The binder covers a patch of mixed character on a NIL domain-containing protein from Actinomycetota: exposed strands bearing aromatic and small polar side chains, next to helices where leucines sit among charged residues. The binder is an antibody Fv, with chains VH and VL, and residues are numbered sequentially along each chain.

Target: MTTSQRLFVSFPEALVDRPMVYEIIKRFDVIPSIRRANVEEHSGWTILEISGEAQSIADSIAYLEELGCTVNQMEGDVLQG

Starting design: VH: EVQLVESGGGVVQPGRSLRLSCAASGFTISSAHMHWVRQAPGKGPEWVAVIYLIPGDTHSADSVKGRFTISRDNSFNTLYLQMNSLGPEDTAVYYCARDKPRTGGRTRGNALDFWGQGTLVTVSS VL: QSVLTQPPSVSGAPGQRVTISCTGSSSVDLNYVPVHWYQQLPGRAPKLLIFDNNKRPSGVPDRFSGSKSGTSASLAITGLQTEDEAYYYCQSLDYNKHHLVFGGGTKVTVL

Predicted starting complex, target first:
């Protein structure tokens, strides 16, 4: 079942140059859409809307968190299944 | 069951180095992001550093960047903080803390669910 | 350099309700990041009390509750007890630096 979640993602300096959006597409077969981004020399954040199977979205979030991102679900995300 | 025990604190002169240890039990230290947080006398906590699950992936506060290095040794289930070029502003109780692992399918949000009892570092002449 | 602002103290009689606010700065909008709360008894390490705005860890009584609205978060303690006398800290993320940040703390006094 395809669903989507809207996420605020913050990442530390070590990840600024890492192609994390590409990585989650390739690993988990999700379709991310960048809604906003701010990338600084030493950190960054983005608002991503990720579409795909619920488990693939969950795996993408877990991967981003394992790398060191902080991922917060934003209002209106809510397919809990 | 989860326990974190810090050691290595003491009184040191300005400019000197000190290495703190944090022994973990009840979980595998490589399974969670791990933090150091310090608390100066009469003040609130101040975040110091984190080590992530990916080896070599660390981040630290501006006030300690370049001077403090967080690391871990998975074979001893122990977290470390190497503190160089200590100054009076580094006087604090130093806690190690575990970043709350994912439970129930929600994001972590960087909550610190277990803390050690702390080790005191005093930098004075 | 506290990014999170808390009142320095609040007080209440046993059985009463007290609330503690935690307000983000212009550099950290709490709409984007979760807020966590810690209780620190004298001479002890902080203990996680509320995580992800409003969730209680196992073992925390339901008289502790959290909420977040706009750029402000709140911790409520109902049925105030003498053992609740402690410092309470909010914590979140400064997402411009990717640093964990704590509020300055609020002392709860039980009258």
């Amino acid at each position: 079942m395809t669903t989507s979640q809207r996420l605020f993602v913050s990442f530390p300096e070590a990840l600024v140059d890492r192609p994390m959006v590409y990585e989650i597409i390739k690993r988990f077969d999700v379709i991310p859409s960048i809604r906003r981004a701010n990338v600084e020399e030493h950190s960054g954040w983005t608002i991503l809307e990720i579409s795909g199977e619920a488990q693939s979205i969950a795996d993408s979030i877990a991967y981003l968190e394992e790398l060191g991102c902080t991922v917060n679900q934003m209002e209106g995300d809510v397919l809990q299944g | 069951e989860v326990q974190l025990v810090e050691s290595g604190g003491g009184v040191v002169q300005p400019g000197r180095s000190l290495r703190l240890s944090c022994a973990a039990s009840g979980f595998t230290i490589s399974s969670a992001h791990m933090h150091w947080v310090r608390q100066a006398p009469g003040k609130g906590p101040e975040w110091v550093a984190v080590i992530y699950l990916i080896p070599g992936d660390t981040h630290s506060a501006d006030s300690v960047k370049g001077r403090f290095t967080i690391s871990r040794d998975n074979s001893f289930n122990t977290l470390y903080l190497q503190m160089n070029s200590l100054g009076p502003e580094d006087t604090a109780v130093y806690y190690c803390a575990r970043d709350k692992p994912r439970t129930g399918g929600r994001t972590r949000g960087n909550a610190l669910d277990f803390w050690g009892q702390g080790t005191l570092v005093t930098v004075s002449s | 350099q506290s990014v999170l602002t808390q009142p320095p103290s609040v007080s209440g009689a046993p059985g009463q309700r007290v609330t503690i606010s935690c307000t983000g700065s212009s550099s950290v909008d709490l709409n984007y990041v979760p807020v966590h709360w810690y209780q620190q008894l004298p001479g002890r390490a902080p203990k996680l009390l509320i995580f992800d705005n409003n969730k209680r860890p196992s073992g925390v009584p339901d008289r502790f509750s959290g909420s977040k609205s706009g750029t402000s978060a709140s911790l409520a303690i109902t049925g105030l007890q003498t053992e609740d006398e402690a410092y309470y800290y909010c914590q979140s993320l400064d997402y411009n630096k990717h640093h964990l940040v704590f509020g300055g703390g609020t002392k709860v006094t039980v009258l």

Every structure here, and every gain, loss or tie, is computed rather than measured. Each variant is made from, and compared with, the best design so far, called the parent sequence.

Is the VH Asp57 to Tyr variant a stronger binder? In CDR-H2, the aspartate only grazes the target's Ala14, Leu15 and Leu67.

Prediction: No, it binds about as well. The tyrosine rests on target Leu15 and hydrogen-bonds to Arg18, but VH His33 loses its hydrogen bond to the target's Glu66 backbone, perhaps offsetting the gain. The parent sequence stays.

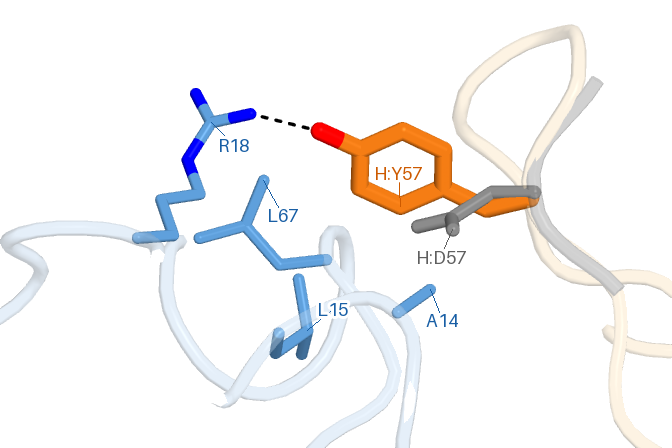
VH Asp57 to Tyr, with the old side chain gray, the new one orange, and target Ala14, Leu15, Arg18 and Leu67 blue. In every panel, a dashed line is a polar contact in that particular model; the text goes by what most predictions agree on, which may be fewer bonds.

Would VH Asn110 to Thr tighten or loosen the grip on the target? This CDR-H3 asparagine hydrogen-bonds to target Thr70.

Prediction: Neither, likely. Threonine hardly reaches Thr70, and the VH His33 bond to target Glu66 goes too, suggesting that neither hydrogen bond is essential. The edit is dropped.

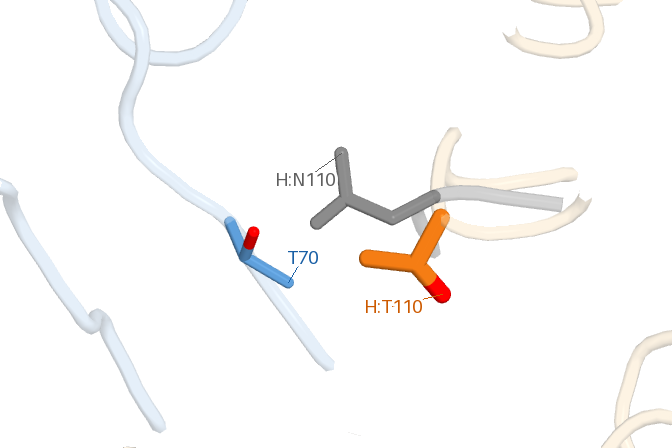
VH Asn110 to Thr beside target Thr70.

Does VL Pro34 to Lys weaken or strengthen the association? The proline, in CDR-L1, brushes target Asn72.

Prediction: It strengthens it, and Lys34 joins the parent sequence. The lysine also only brushes Asn72. Elsewhere, VH Arg108 settles against target Glu65 and VH His33 loses its bond to Glu66, but both shifts also occur in the neutral Tyr57 variant, so the contacts don't explain the gain.

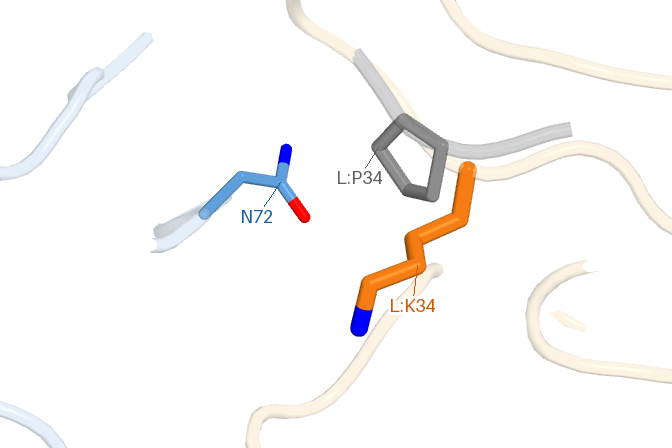
VL Pro34 to Lys beside target Asn72.

How does VH Asp57 to Tyr change binding with VL Lys34 in place? The aspartate still skims target Ala14, Leu15 and Leu67.

Prediction: It leaves binding as is. The ring lies against target Leu15 and Leu67 and a hydrogen bond forms with Arg18, yet these contacts bring no clear benefit. Asp57 stays.

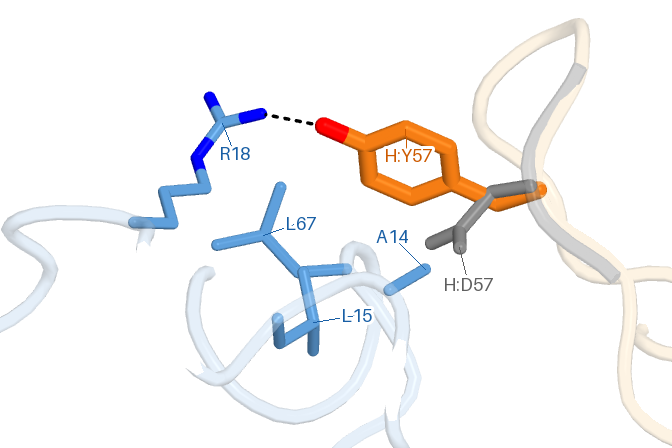
VH Asp57 to Tyr among target Ala14, Leu15, Arg18 and Leu67.

Should VH Thr107 to Ser with VL Tyr95 to Phe be avoided? The CDR-H3 threonine touches target Val71, while the CDR-L3 tyrosine leans on target Phe8 and bonds to Ser10 through its own backbone.

Prediction: Not necessarily; the pair is neutral and is not kept. Serine makes only glancing contact with target Ile61, Glu65 and Val71. Phenylalanine preserves the tyrosine's contacts and adds target Trp45, so the hydroxyl seems dispensable.

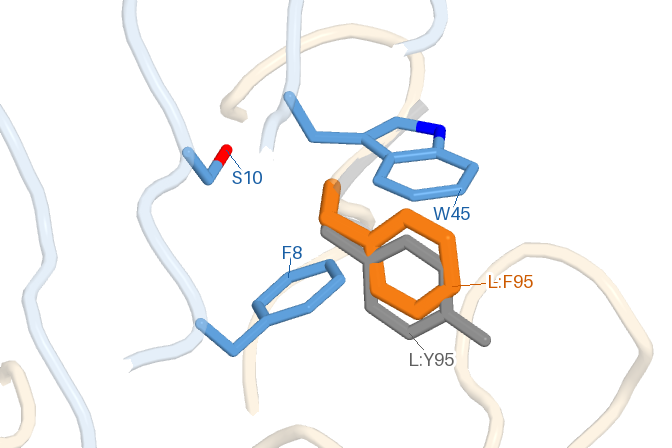
VL Tyr95 to Phe with target Phe8, Ser10 and Trp45.

Is the VH His59 to Phe variant a stronger binder? This CDR-H2 histidine sits against target Pro12.

Prediction: No, it binds about as well, and His59 stays. Phenylalanine covers target Pro12 and Glu13, and VH Ile54 gains contact with Glu66, while VL Tyr95 loses its backbone bond to target Ser10. The changes may cancel.

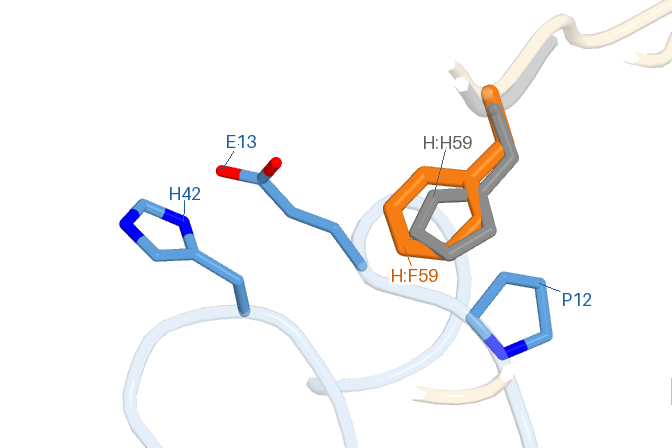
VH His59 to Phe near target Pro12, Glu13 and His42.

Would VL Leu93 to Glu tighten or loosen the grip? The leucine, in CDR-L3, presses on target Thr70.

Prediction: It would loosen it sharply, so the edit is rejected. No reliable bound structure emerges. A plausible cause is the cost of burying a charged carboxylate where a nonpolar side chain sits.

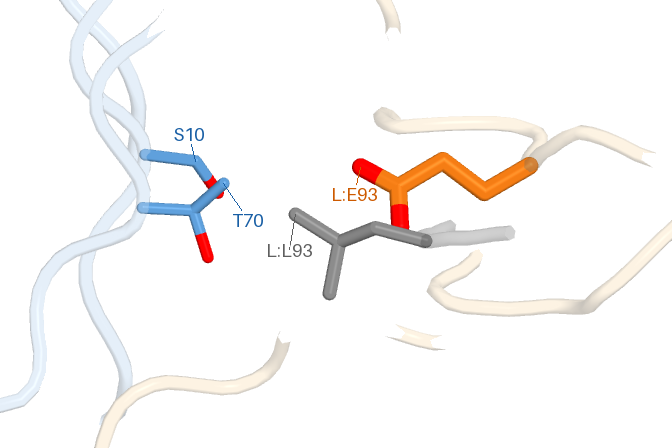
VL Leu93 to Glu near target Ser10 and Thr70.

Does VH Thr107 to Tyr with VL Lys97 to Tyr weaken or strengthen the association? The threonine contacts target Val71, and the CDR-L3 lysine just reaches target Ser43.

Prediction: It does neither, and the parent sequence stands. VH Tyr107 spreads over target Leu7, Ile61, Val71 and Gln73 and hydrogen-bonds to Gln5. VL Tyr97 only skims target His42 and Ser43, and VL Tyr95 loses its backbone bond to Ser10. A wider footprint need not mean tighter predicted binding.

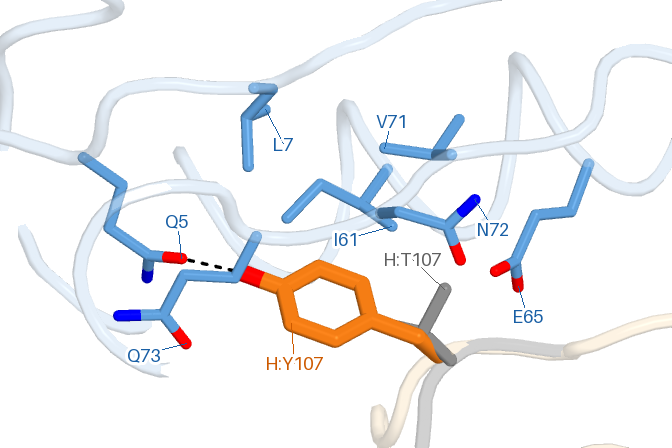
VH Thr107 to Tyr with target Gln5, Leu7, Ile61, Val71 and Gln73.

How do VH Asn110 to Asp and VL Leu93 to Met together change binding? Both old residues meet target Thr70, the first by a hydrogen bond and the second by packing.

Prediction: They erode it, and neither is kept. Aspartate retains the hydrogen bond, while methionine scarcely meets Thr70. The new charge, the lost packing or both could be responsible.

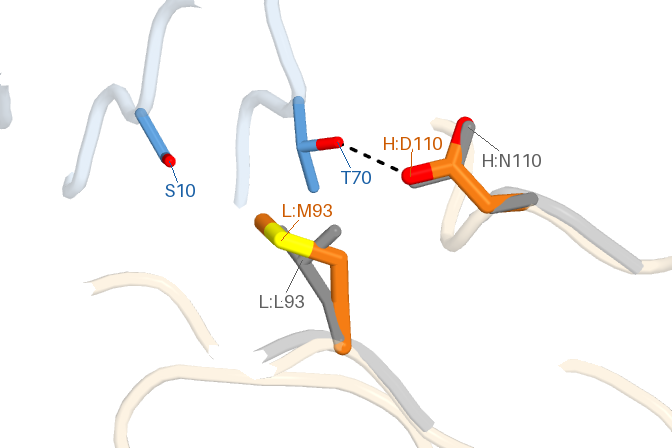
VH Asn110 to Asp and VL Leu93 to Met near target Ser10 and Thr70.

Should VH Asn110 to His be avoided? The asparagine's hydrogen bond to target Thr70 is again at stake.

Prediction: Yes, binding drops, and Asn110 stays. Histidine keeps the bond and adds packing against Thr70, so lost contacts are not the explanation. Since threonine is tolerated here, the ring may be too bulky.

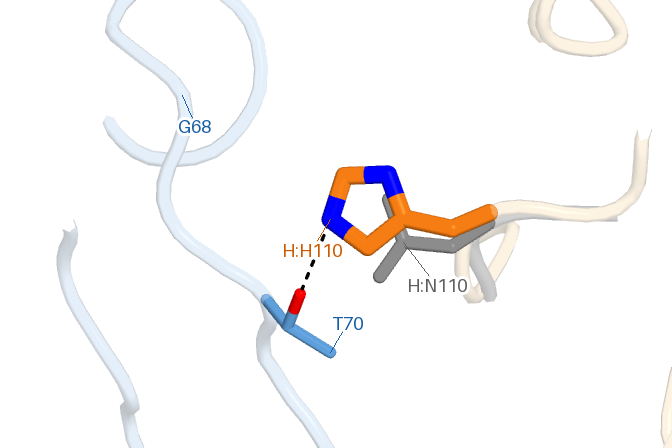
VH Asn110 to His beside target Gly68 and Thr70.

Is the variant with VH Ile54 to Leu and VH Pro55 to Asp a stronger binder? In CDR-H2, the isoleucine touches target Leu67, and the proline has no lasting target contact.

Prediction: Yes, stronger, and both edits enter the parent sequence. Leu54 nestles against target Tyr63, Glu66 and Leu67, with a backbone-to-backbone hydrogen bond to Glu66. Asp55 forms a salt bridge with target Arg18, and VH Tyr52 gains contact with Leu67. Removing the proline may let the loop seat better, though neither edit can be credited alone.

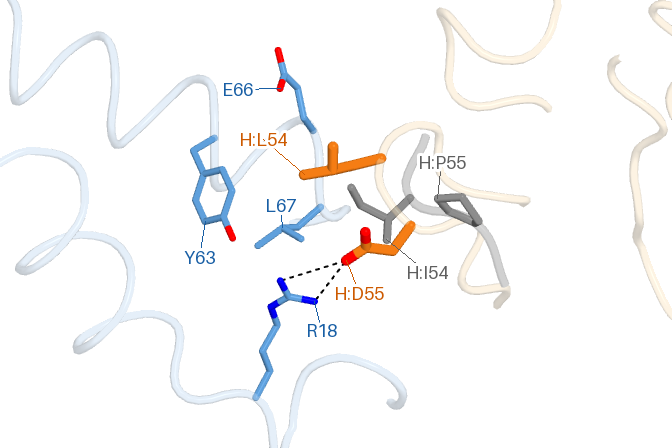
VH Ile54 to Leu and Pro55 to Asp with target Arg18, Tyr63, Glu66 and Leu67.

Would VL Lys34 to Gln tighten or loosen the grip? In the current parent sequence, the lysine lies against target Asn72.

Prediction: Neither, likely. Glutamine hydrogen-bonds to Asn72 instead, which suggests that a positive charge is not required. Lys34 stays.

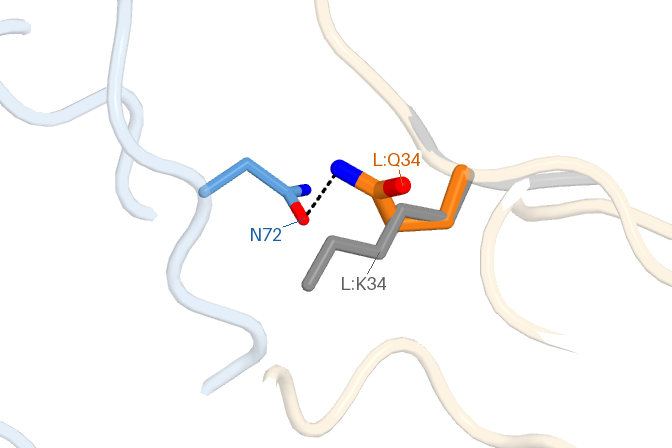
VL Lys34 to Gln beside target Asn72.

Does VH Asp57 to Tyr weaken or strengthen the association in this parent sequence? The aspartate now rests on target Ala14.

Prediction: It strengthens it, and Tyr57 is adopted. The tyrosine lies across target Ala14, Leu15, Arg18 and Leu67 and hydrogen-bonds to Arg18. Only VH Leu54 and Asp55 have changed since this edit last came out neutral, so the reworked loop probably positions the ring to better effect.

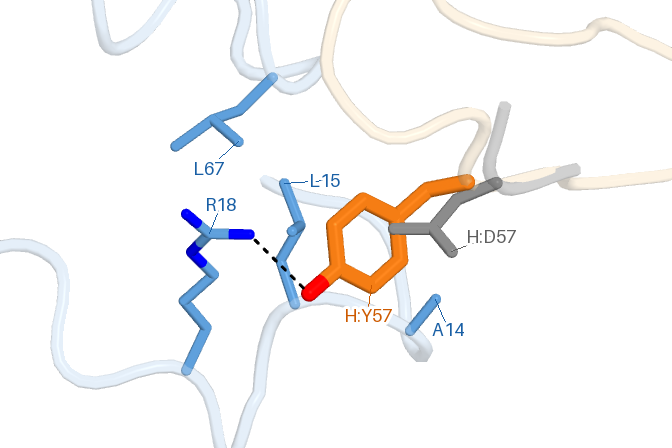
VH Asp57 to Tyr with target Ala14, Leu15, Arg18 and Leu67.

How does VL Tyr95 to Phe alone change binding? The tyrosine contacts target Phe8 and makes a backbone hydrogen bond to Ser10.

Prediction: It leaves binding as is, and is not kept. Both contacts survive and target Trp45 is added. The ring and backbone, common to both residues, seem to do the work.

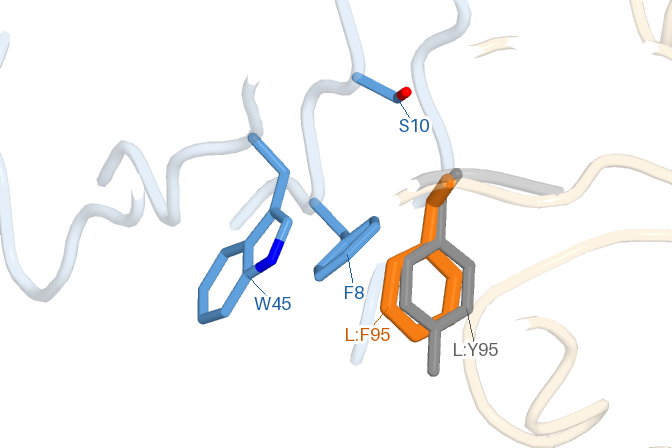
VL Tyr95 to Phe among target Phe8, Ser10 and Trp45.

Should VH Leu54 to Thr be avoided? The leucine fits against target Tyr63, Glu66 and Leu67 and shares a backbone hydrogen bond with Glu66.

Prediction: Yes, binding drops, so Leu54 stays. Threonine adds a hydrogen bond to the Glu66 backbone but no longer reaches Tyr63, and VH Tyr57 loses touch with target Leu67. Nonpolar reach appears to matter more here than an extra polar bond.

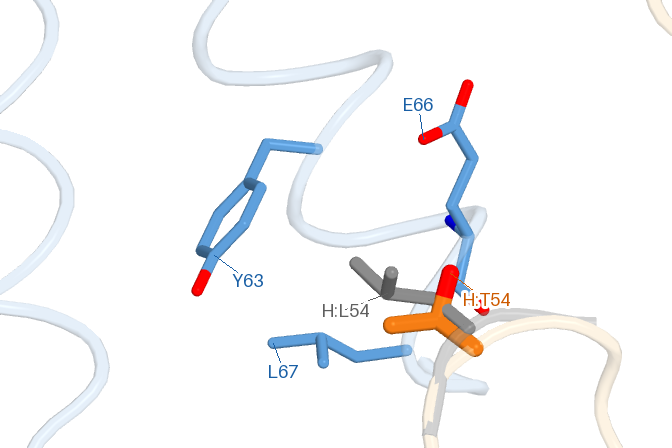
VH Leu54 to Thr with target Tyr63, Glu66 and Leu67.

Is the variant with VH Tyr52 to Arg and VL Lys34 to Arg a stronger binder? The CDR-H2 tyrosine covers target Pro12, Leu67 and Gly68, and the lysine touches target Asn72.

Prediction: No, it is far weaker and is discarded. The complex cannot be modelled with confidence. Placing a charge on the tyrosine's nonpolar patch is the likelier cause, but neither edit is tested alone.

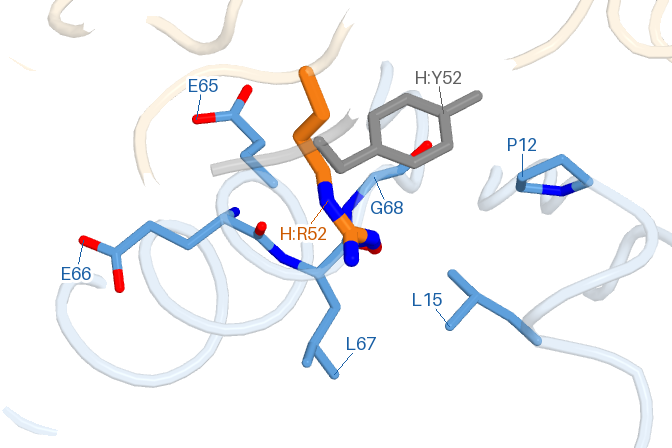
VH Tyr52 to Arg near target Pro12, Leu15, Leu67 and Gly68.

Would VH His59 to Trp with VL His98 to Gln tighten or loosen the grip? His59 touches target Pro12. His98, in CDR-L3, sits among target Ser10, Phe11, Pro12, Cys69 and Thr70, hydrogen-bonding to Ser10 and the Gly68 backbone.

Prediction: The pair would loosen it greatly, and is rejected. There is no dependable structure to inspect. Losing the His98 network is a reasonable suspect, though the bulky tryptophan could also be to blame.

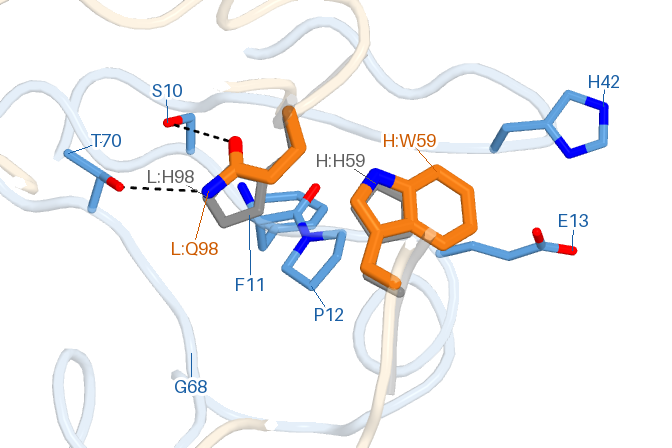
VL His98 to Gln and VH His59 to Trp near target Ser10, Phe11, Pro12, Gly68 and Thr70.

The best design overall carries VL Pro34 to Lys, plus VH Ile54 to Leu, Pro55 to Asp and Asp57 to Tyr. It is predicted to bind far better than the start, with a confidently modelled interface.

Final design: VH: EVQLVESGGGVVQPGRSLRLSCAASGFTISSAHMHWVRQAPGKGPEWVAVIYLLDGYTHSADSVKGRFTISRDNSFNTLYLQMNSLGPEDTAVYYCARDKPRTGGRTRGNALDFWGQGTLVTVSS VL: QSVLTQPPSVSGAPGQRVTISCTGSSSVDLNYVKVHWYQQLPGRAPKLLIFDNNKRPSGVPDRFSGSKSGTSASLAITGLQTEDEAYYYCQSLDYNKHHLVFGGGTKVTVL

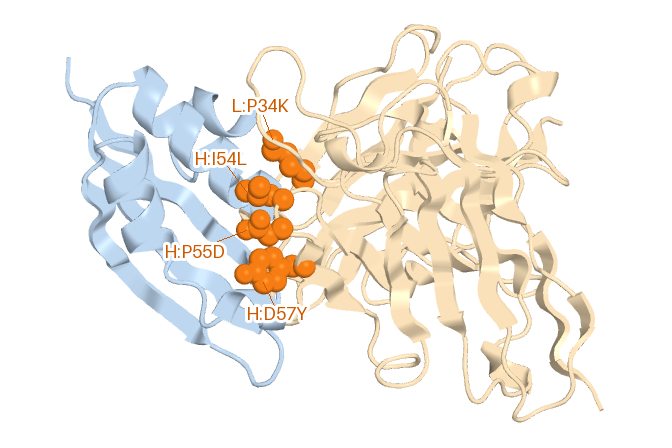
The final complex, with the target pale blue, the binder pale orange and the side chains that differ from the start as orange spheres.

So what does this target want? On its helices, the predictions favor a CDR-H2 with an aromatic VH Tyr52 over target Pro12 and Leu67, a nonpolar VH Leu54 reaching target Tyr63, and an acidic VH Asp55 facing target Arg18. VH Tyr57 helps once Leu54 and Asp55 are present. On the strands, they favor keeping VL His98 in its hydrogen-bonded niche, VL Leu93 against target Thr70, and either Tyr or Phe at VL 95 against target Phe8. A long polar residue, Lys or Gln, suits VL 34, and a compact neutral one, Asn or Thr, suits VH 110.

The predictions argue against glutamate at VL 93, histidine at VH 110 and threonine at VH 54. Replacing VH Tyr52 or VL His98 also looks risky, although that evidence comes only from paired edits.